Varying a nanobody against a DUF3806 domain-containing protein

A phenylalanine sits in a loop of this DUF3806 domain-containing protein, just beyond a short hydrophobic strand. The site around it includes an acidic turn and helices bearing both nonpolar and charged side chains. Every structure and outcome described here is a computational prediction, and none comes from an assay.

The target sequence is: MQDLERLQTIIDSTQIPVTSTQELQSLGIVFGKVFVNETPDYDWWVIEDEYGKDACVRYKETTLLIFPQTMLSKRIEDGEHVDVPDFFQVLKQDLERVKNENYANA

The starting nanobody is: QVQLVESGGGMVQPGGSLRLSCAASGYTFSDYYMSWVRRAPGKGPEWVSTISSDGSDTDYADSVKGRFTISRDNAKNTLYLQMNSLKPEDTALYYCAKNVTKDPFLAADWGQGTQVTVSS

Predicted starting complex, target first:
Amino acid sequence: MQDLERLQTIIDSTQIPVTSTQELQSLGIVFGKVFVNETPDYDWWVIEDEYGKDACVRYKETTLLIFPQTMLSKRIEDGEHVDVPDFFQVLKQDLERVKNENYANA
Amino acid sequence: QVQLVESGGGMVQPGGSLRLSCAASGYTFSDYYMSWVRRAPGKGPEWVSTISSDGSDTDYADSVKGRFTISRDNAKNTLYLQMNSLKPEDTALYYCAKNVTKDPFLAADWGQGTQVTVSS
């Protein structure tokens, strides 16, 4: 939770230009780290194809993936206000629902 | 248990057409929004299109509007993408995604992808 508040402070400071995709994606990686630390059974994974590798977060051994590096950058680049702690809680709630609906035995 | 298998990719000349299919299993297909996402050389994942659970609402990235059409057949558990007027910049690995949230990059189940190559 402290890391989410620090992330919010950086975003609110507007010191990172909206055109600095790499820096914005690094903020998403921090978000993903907090998510992995706080949610059991989610872990870092690398999706790889012929065009490269991207980090993601995967639920157990399923096909359910989260791409934290793009979720914040897209919203910030589009000029959206991001409430990082709220966004984190809504994500957790949505994933818990899907886990119970589609992966109850996983 | 969610399984998404894409097919229909291939090599095509600029201006050509392809129709992608995604066979879905392991969940109630008709309950979920579905999306197409692509990964191009040197670029991260890019959202292409989303369709509502009953097929009544569709949305597209600006770069493909008017050229691509998303559709679904809930009786066959299949998602489609009709791609017309293809351009070299459409070259990518195309993934079928089962949306968990409104943004498939936030959270979704993903398939393995099917390659589309547009070159003269």
């Amino acid at each position: 939770m402290q890391d989410l508040e620090r992330l919010q402070t950086i975003i609110d400071s507007t010191q990172i230009p909206v055109t600095s995709t790499q820096e914005l994606q690094s903020l998403g990686i921090v978000f993903g780290k907090v998510f992995v630390n706080e949610t059991p059974d989610y872990d870092w994974w690398v999706i790889e194809d012929e065009y490269g590798k991207d980090a993601c977060v995967r639920y157990k051994e399923t096909t359910l993936l989260i791409f934290p590096q793009t979720m914040l950058s897209k919203r910030i680049e589009d000029g959206e206000h991001v409430d990082v702690p709220d966004f984190f809680q809504v994500l957790k709630q949505d994933l818990e629902r899907v886990k119970n609906e589609n992966y109850a035995n996983a | 248990q969610v399984q998404l298998v894409e097919s229909g990719g291939g090599m095509v000349q600029p201006g050509g057409s392809l129709r992608l299919s995604c066979a879905a299993s392991g969940y109630t297909f008709s309950d979920y929004y579905m999306s197409w996402v692509r990964r191009a050389p040197g670029k991260g994942p890019e959202w292409v299109s989303t369709i509502s659970s009953d097929g009544s609402d569709t949305d597209y990235a600006d770069s493909v509007k008017g050229r691509f059409t998303i559709s679904r057949d809930n009786a066959k558990n299949t998602l489609y993408l009709q791609m017309n007027s293809l351009k070299p910049e459409d070259t990518a690995l195309y993934y079928c995604a089962k949306n968990v949230t409104k943004d498939p990059f936030l959270a979704a189940d993903w398939g393995q992808g099917t390659q589309v190559t547009v070159s003269s």

Numbering runs sequentially along each chain and follows no antibody scheme. The nanobody's CDR3 loop pairs with the target's strand, while framework residue R39 forms salt bridges with target D49 and D54. Each round mutates the best nanobody so far, called the parent.

Round 1 makes T101G/D109Y in CDR3. T101 rests against target D94, and D109 hydrogen-bonds to target T63, Y103 and the backbone of L64. Against the parent, the variant likely loses on predicted binding. No reliable pose emerges, so contacts cannot show which mutation is responsible.

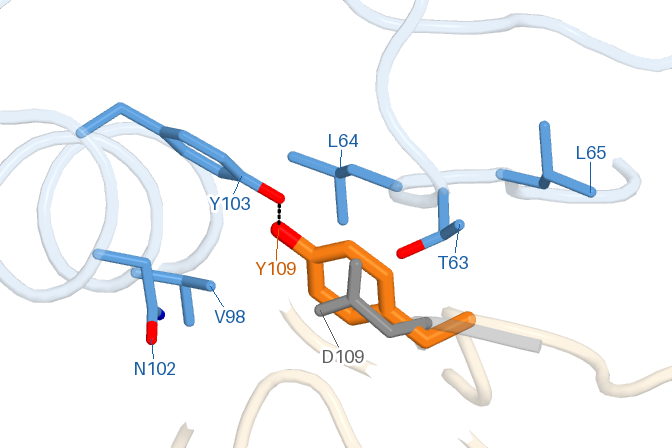
D109Y near target T63, L64 and Y103, with the old side chain gray, the new one orange and target residues blue. Throughout, dashed lines are the polar contacts of just the one model drawn; the text goes by what most predictions agree on, which may be fewer bonds.

Round 2 makes F105Y/L106M/D109Y. F105 shares a backbone hydrogen bond with target F67, L106 contacts target M71, F87 and L91, and D109 holds its polar network. The prediction is essentially no change in binding, and the parent stays. Y105 meets target K74, M106 keeps target F87 and L91, and Y109 lies against target L64 and V98 while bonding to N102. These contacts may offset those lost.

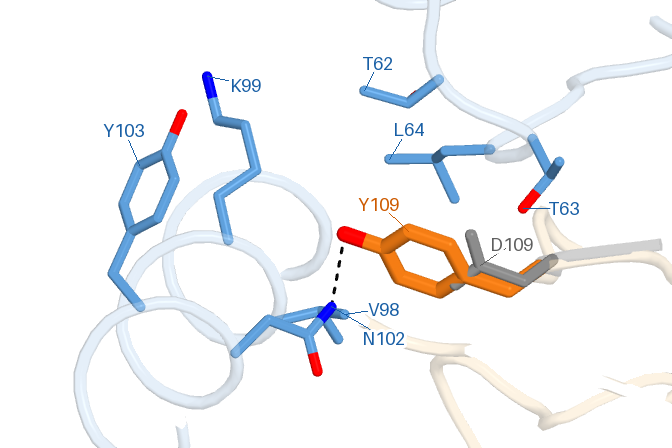
D109Y among target L64, V98 and N102.

Round 3 makes Y32T/A107K. Y32, in CDR1, hydrogen-bonds to target E101 and N102, and A107, in CDR3, touches target L95. The nanobody is now expected to bind less readily. Its placement is uncertain, though lysine would plausibly be ill suited to such nonpolar surroundings.

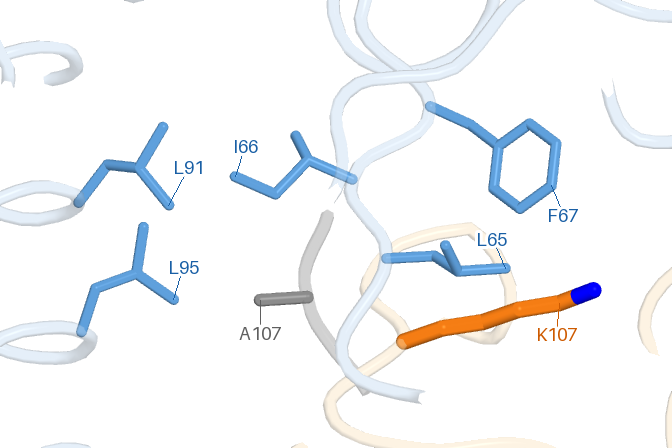
A107K laid onto the parent's pose, near target L65, I66 and L95.

Round 4 makes Y32N/D109T, replacing the partner of target E101 and N102 and that of target T63, L64 and Y103. This pair counts as a predicted loser for binding. The model settles on no dependable complex, perhaps because two sets of hydrogen bonds are disturbed together.

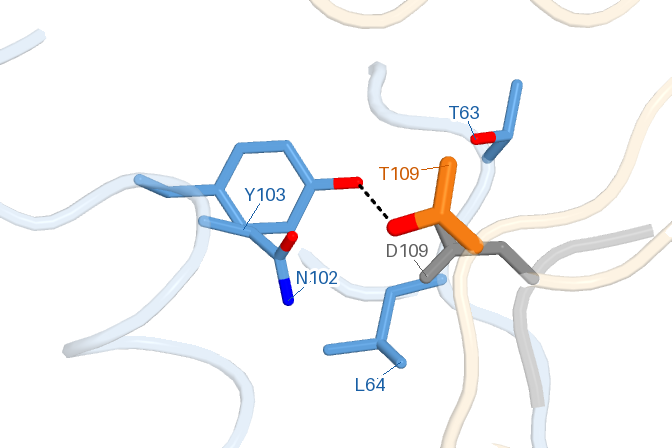
D109T beside target T63, L64 and Y103.

Round 5 makes F105H alone, where the backbone bonds to target F67. In summary, the computed result is an improvement, and the variant becomes the parent. H105 leans on target K74, and the backbone bond is lost. A more polar ring may suit that lysine, but the contacts do not clearly explain the gain.

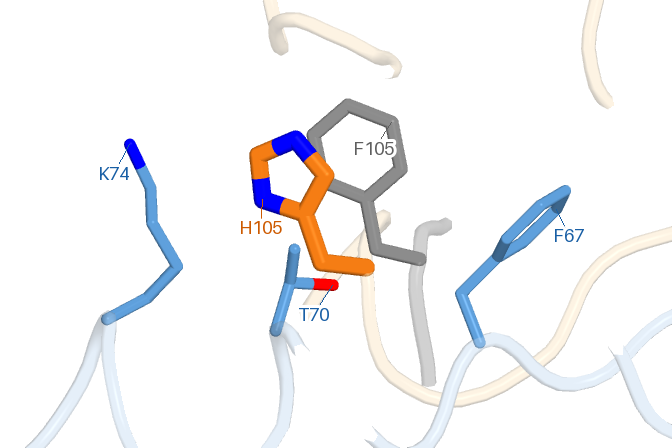
F105H with target F67, T70 and K74.

Round 6 makes H105W/L106G/A107Y. H105 contacts target K74, L106 lies on target M71 and F87, and A107 grazes target L65, I66 and L95. The variant is predicted to lose to the parent on binding. With no trustworthy pose, crowding by the large rings and loss of the leucine are only possible explanations.

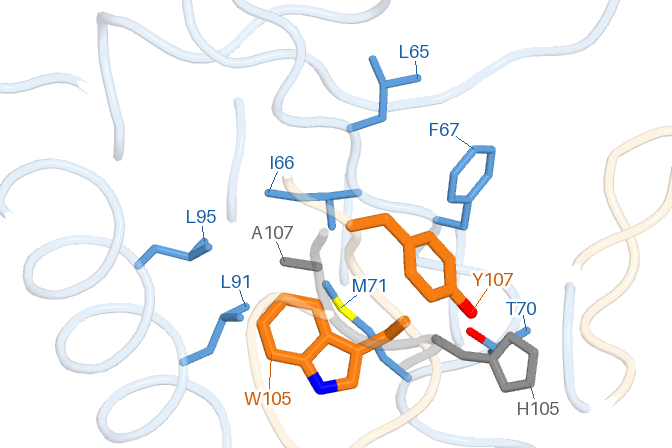
H105W and A107Y near target I66, F67, T70 and L95.

Round 7 makes N99L/L106Y/A107G, all in CDR3. N99 has no lasting target contact, L106 lies on target M71 and F87, and A107 brushes the target's strand and L95. The prediction is a far better binder, which becomes the parent.

Y106 contacts target M71, F87, L91 and D94, and hydrogen-bonds to both D94 and the L91 backbone. Tyrosine seems well matched to a nonpolar patch with a polar rim, since it offers a ring tipped with a hydroxyl. G107 only skims target L65, and L99 still has no steady partner. Either could nevertheless affect the loop's shape, so the credit belongs to the set.

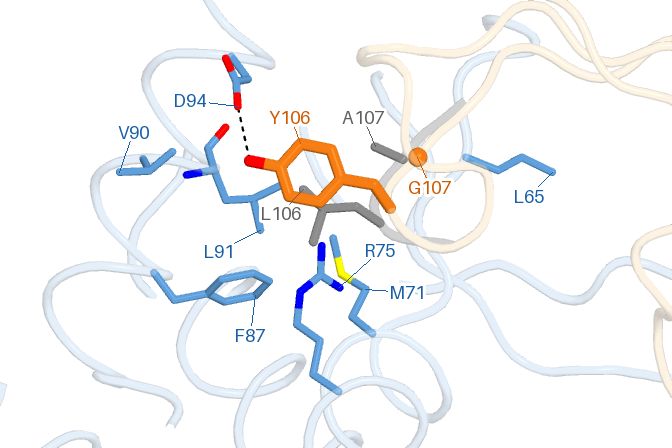
L106Y and A107G with target L65, M71, F87, L91 and D94.

Round 8 makes H105F/Y106D, replacing the histidine against target K74 and the tyrosine on that patch. The nanobody is now predicted to bind more readily, and both mutations carry forward.

F105 regains its backbone bond to target F67 and packs against F67 and T70. D106 forms salt bridges with target K74 and R75, while binder D103 switches its bridge from R75 to K74. Position 106 can therefore reach either a nonpolar patch or a basic pair. Charge pairing may more than repay the lost ring, although neither mutation is tested alone here.

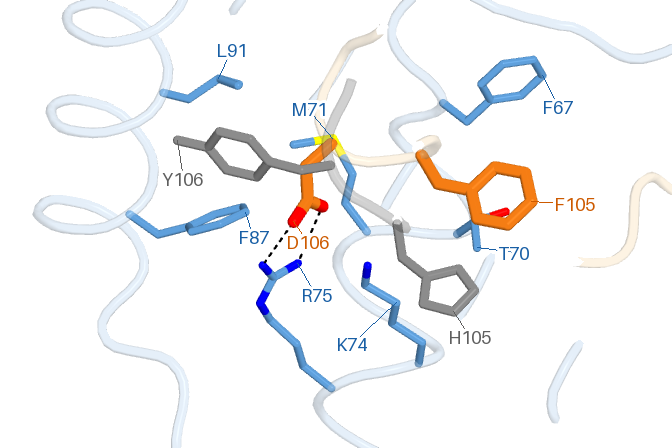
Y106D and H105F with target F67, T70, K74 and R75.

Round 9 makes F105D, removing the ring that touches target F67 and T70. It counts as neutral for predicted binding, and the parent is kept. D105 retains the backbone bond, hydrogen-bonds to target T70 and bridges to target K74, but binder D106 loses its own bridge to that lysine. The two acids appear to compete for one partner.

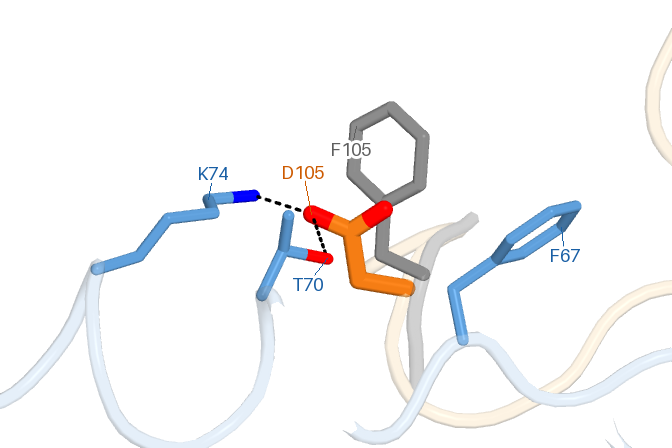
F105D beside target F67, T70 and K74.

Round 10 makes F105Y/D106G/D109Y. F105 engages target F67 and T70, D106 pairs with target K74 and R75, and D109 bonds to target T63, L64 and Y103. The computed result is a large setback. Y105 shifts to target K74, G106 scarcely reaches target M71 and L91, and Y109 contacts only target L64. Both tyrosines are tolerated in round 2, so the difference may lie in losing the side chain at 106, or in the changed loop around them.

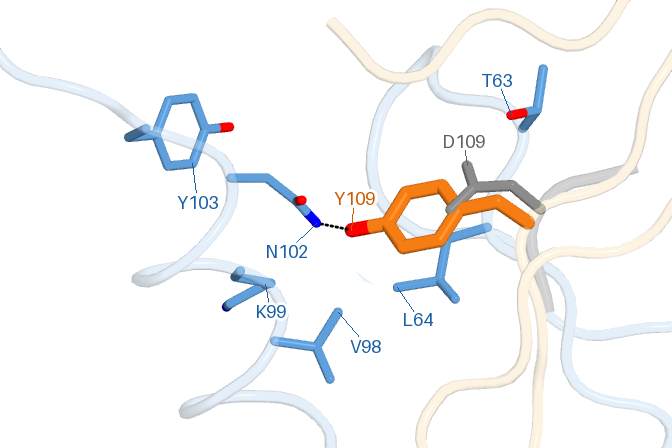
D109Y near target T63, L64, V98 and Y103.

Round 11 makes Y32R, changing only the residue bonded to target E101 and N102. Against the parent, it likely loses on modelled binding. R32 forms a salt bridge with target E101, but it lacks the N102 bond and sits close to target R97. Repulsion between the arginines may add to the cost.

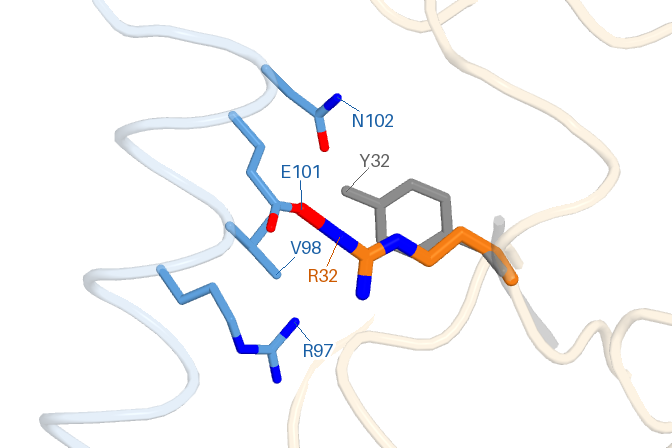
Y32R with target R97, E101 and N102.

Round 12 makes T101H, where threonine rests on target D94. The prediction is no real change in binding, so the parent stands. H101 makes only glancing contact with that aspartate, which suggests that close packing here contributes little.

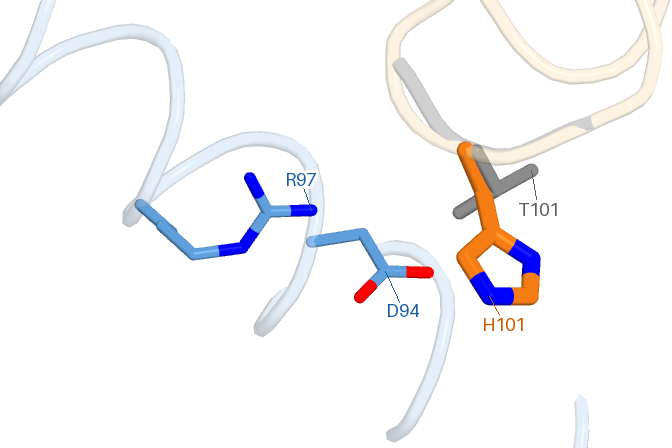
T101H near target D94 and R97.

Round 13 makes D31N/G107P. D31, in CDR1, has no stable target contact, and G107 lightly touches target L64, L65 and I66. The nanobody is expected to bind less readily. N31 also lacks a partner, while P107 presses against target I66, M71, L91 and L95. However, binder F105 loses its backbone bond, and binder V100 and T101 lose contact with target L95 and D94, respectively. Proline probably gains its packing by distorting the loop.

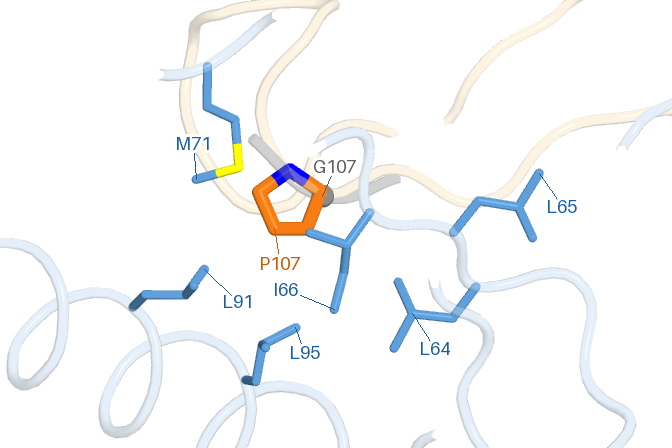
G107P among target I66, M71, L91 and L95.

Round 14 makes Y32R/K98L/D109F. Y32 bonds to target E101 and N102, K98 in CDR3 to target N102, and D109 to target T63, L64 and Y103. This set is a predicted loser for binding. R32 and L98 find no steady partners, and F109 lies against target L64 and V98. Nonpolar contact apparently fails to replace the hydrogen bonds.

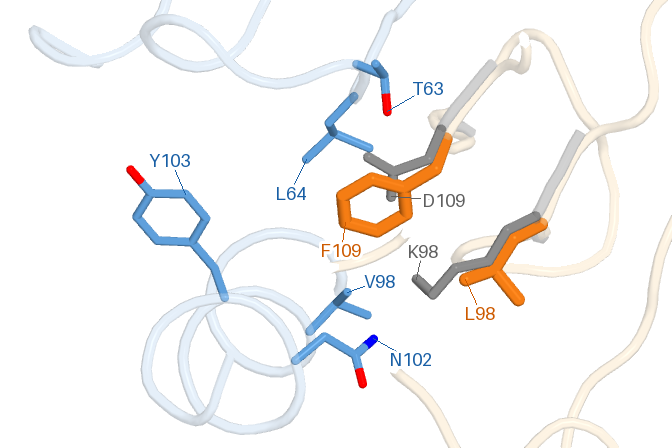
D109F and K98L with target L64, V98 and N102.

Round 15 makes F105M/G107V/D109S. F105 sits on target F67 and T70, G107 skims the strand, and D109 bonds to target T63, L64 and Y103. In sum, the computed setback is large. M105 trades its contacts for a backbone hydrogen bond with target K74, and V107 meets target I66. S109 touches target T63 but bonds only to Y103. Binder V100 and T101 lose the same contacts as in round 13, hinting again that bulk at 107 displaces the loop.

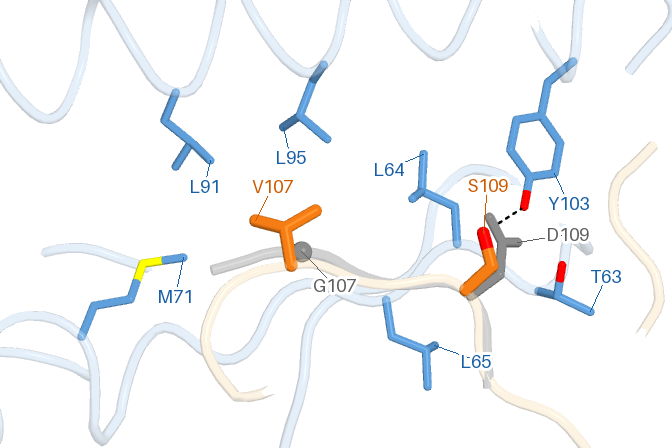
D109S and G107V near target T63, L65, L95 and Y103.

Round 16 makes Y32Q/D106V/A108Y. Y32 bonds to target E101 and N102, D106 bridges to target K74 and R75, and A108 pairs its backbone with target L65. The variant is predicted to lose heavily to the parent on binding. It cannot be placed reliably, so the cause is unresolved, though valine cannot form the salt bridges.

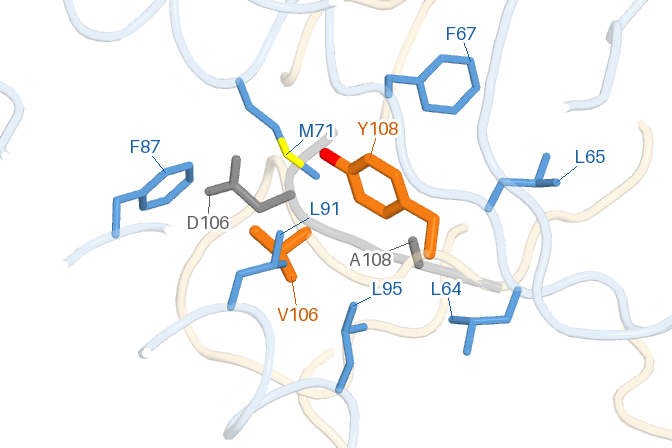
D106V and A108Y near target L65, M71, F87 and L91.

Round 17 makes T101W, again at the contact with target D94. The prediction is a worse binder. W101 keeps that contact and also reaches target F87, V90 and L91. The added packing does not explain the loss, though accommodating so large a ring may strain the loop.

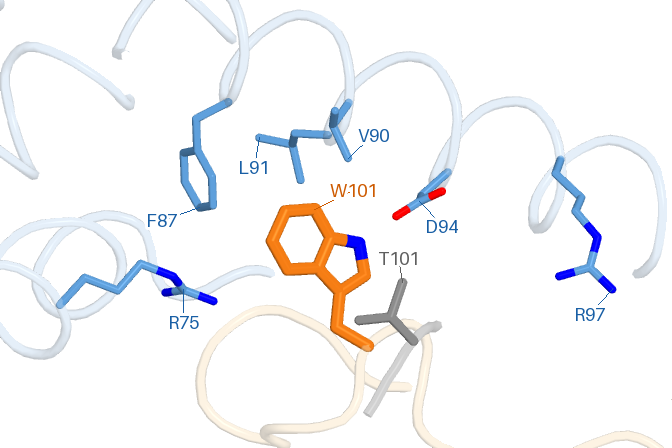
T101W with target F87, V90, L91 and D94.

The best design is the parent from round 8. It differs from the start by N99L/L106D/A107G and is predicted to bind far better, with a confidently modelled interface.

Its sequence is: QVQLVESGGGMVQPGGSLRLSCAASGYTFSDYYMSWVRRAPGKGPEWVSTISSDGSDTDYADSVKGRFTISRDNAKNTLYLQMNSLKPEDTALYYCAKLVTKDPFDGADWGQGTQVTVSS

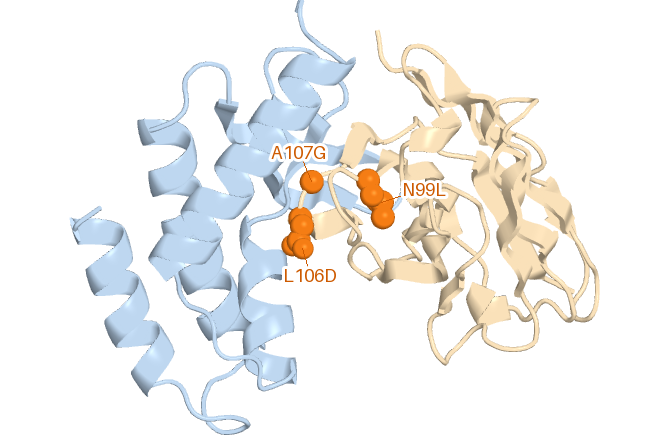
The whole final complex, with the target pale blue, the binder pale orange and the side chains that differ from the start as orange spheres.

For this target, the predictions favor a binder whose backbone at 105, 108 and 110 pairs with target F67, L65 and T63. Around that core, they favor an acid at 106 facing target K74 and R75, with tyrosine an alternative that uses the nonpolar patch. Glycine at 107 and leucine at 99 are favored as part of a set. Phenylalanine and aspartate serve about equally at 105, as do threonine and histidine at 101.

Binder Y32, K98 and D109 supply hydrogen bonds around target E101, N102, Y103 and T63. Framework R39 and Y95, never varied here, hold the acidic turn around target D49. The predictions argue against arginine at 32 and tryptophan at 101. Less directly, because the evidence comes from combined mutations, they also argue against anything larger than alanine at 107, glycine or valine at 106, and giving up the hydrogen bonds at 109.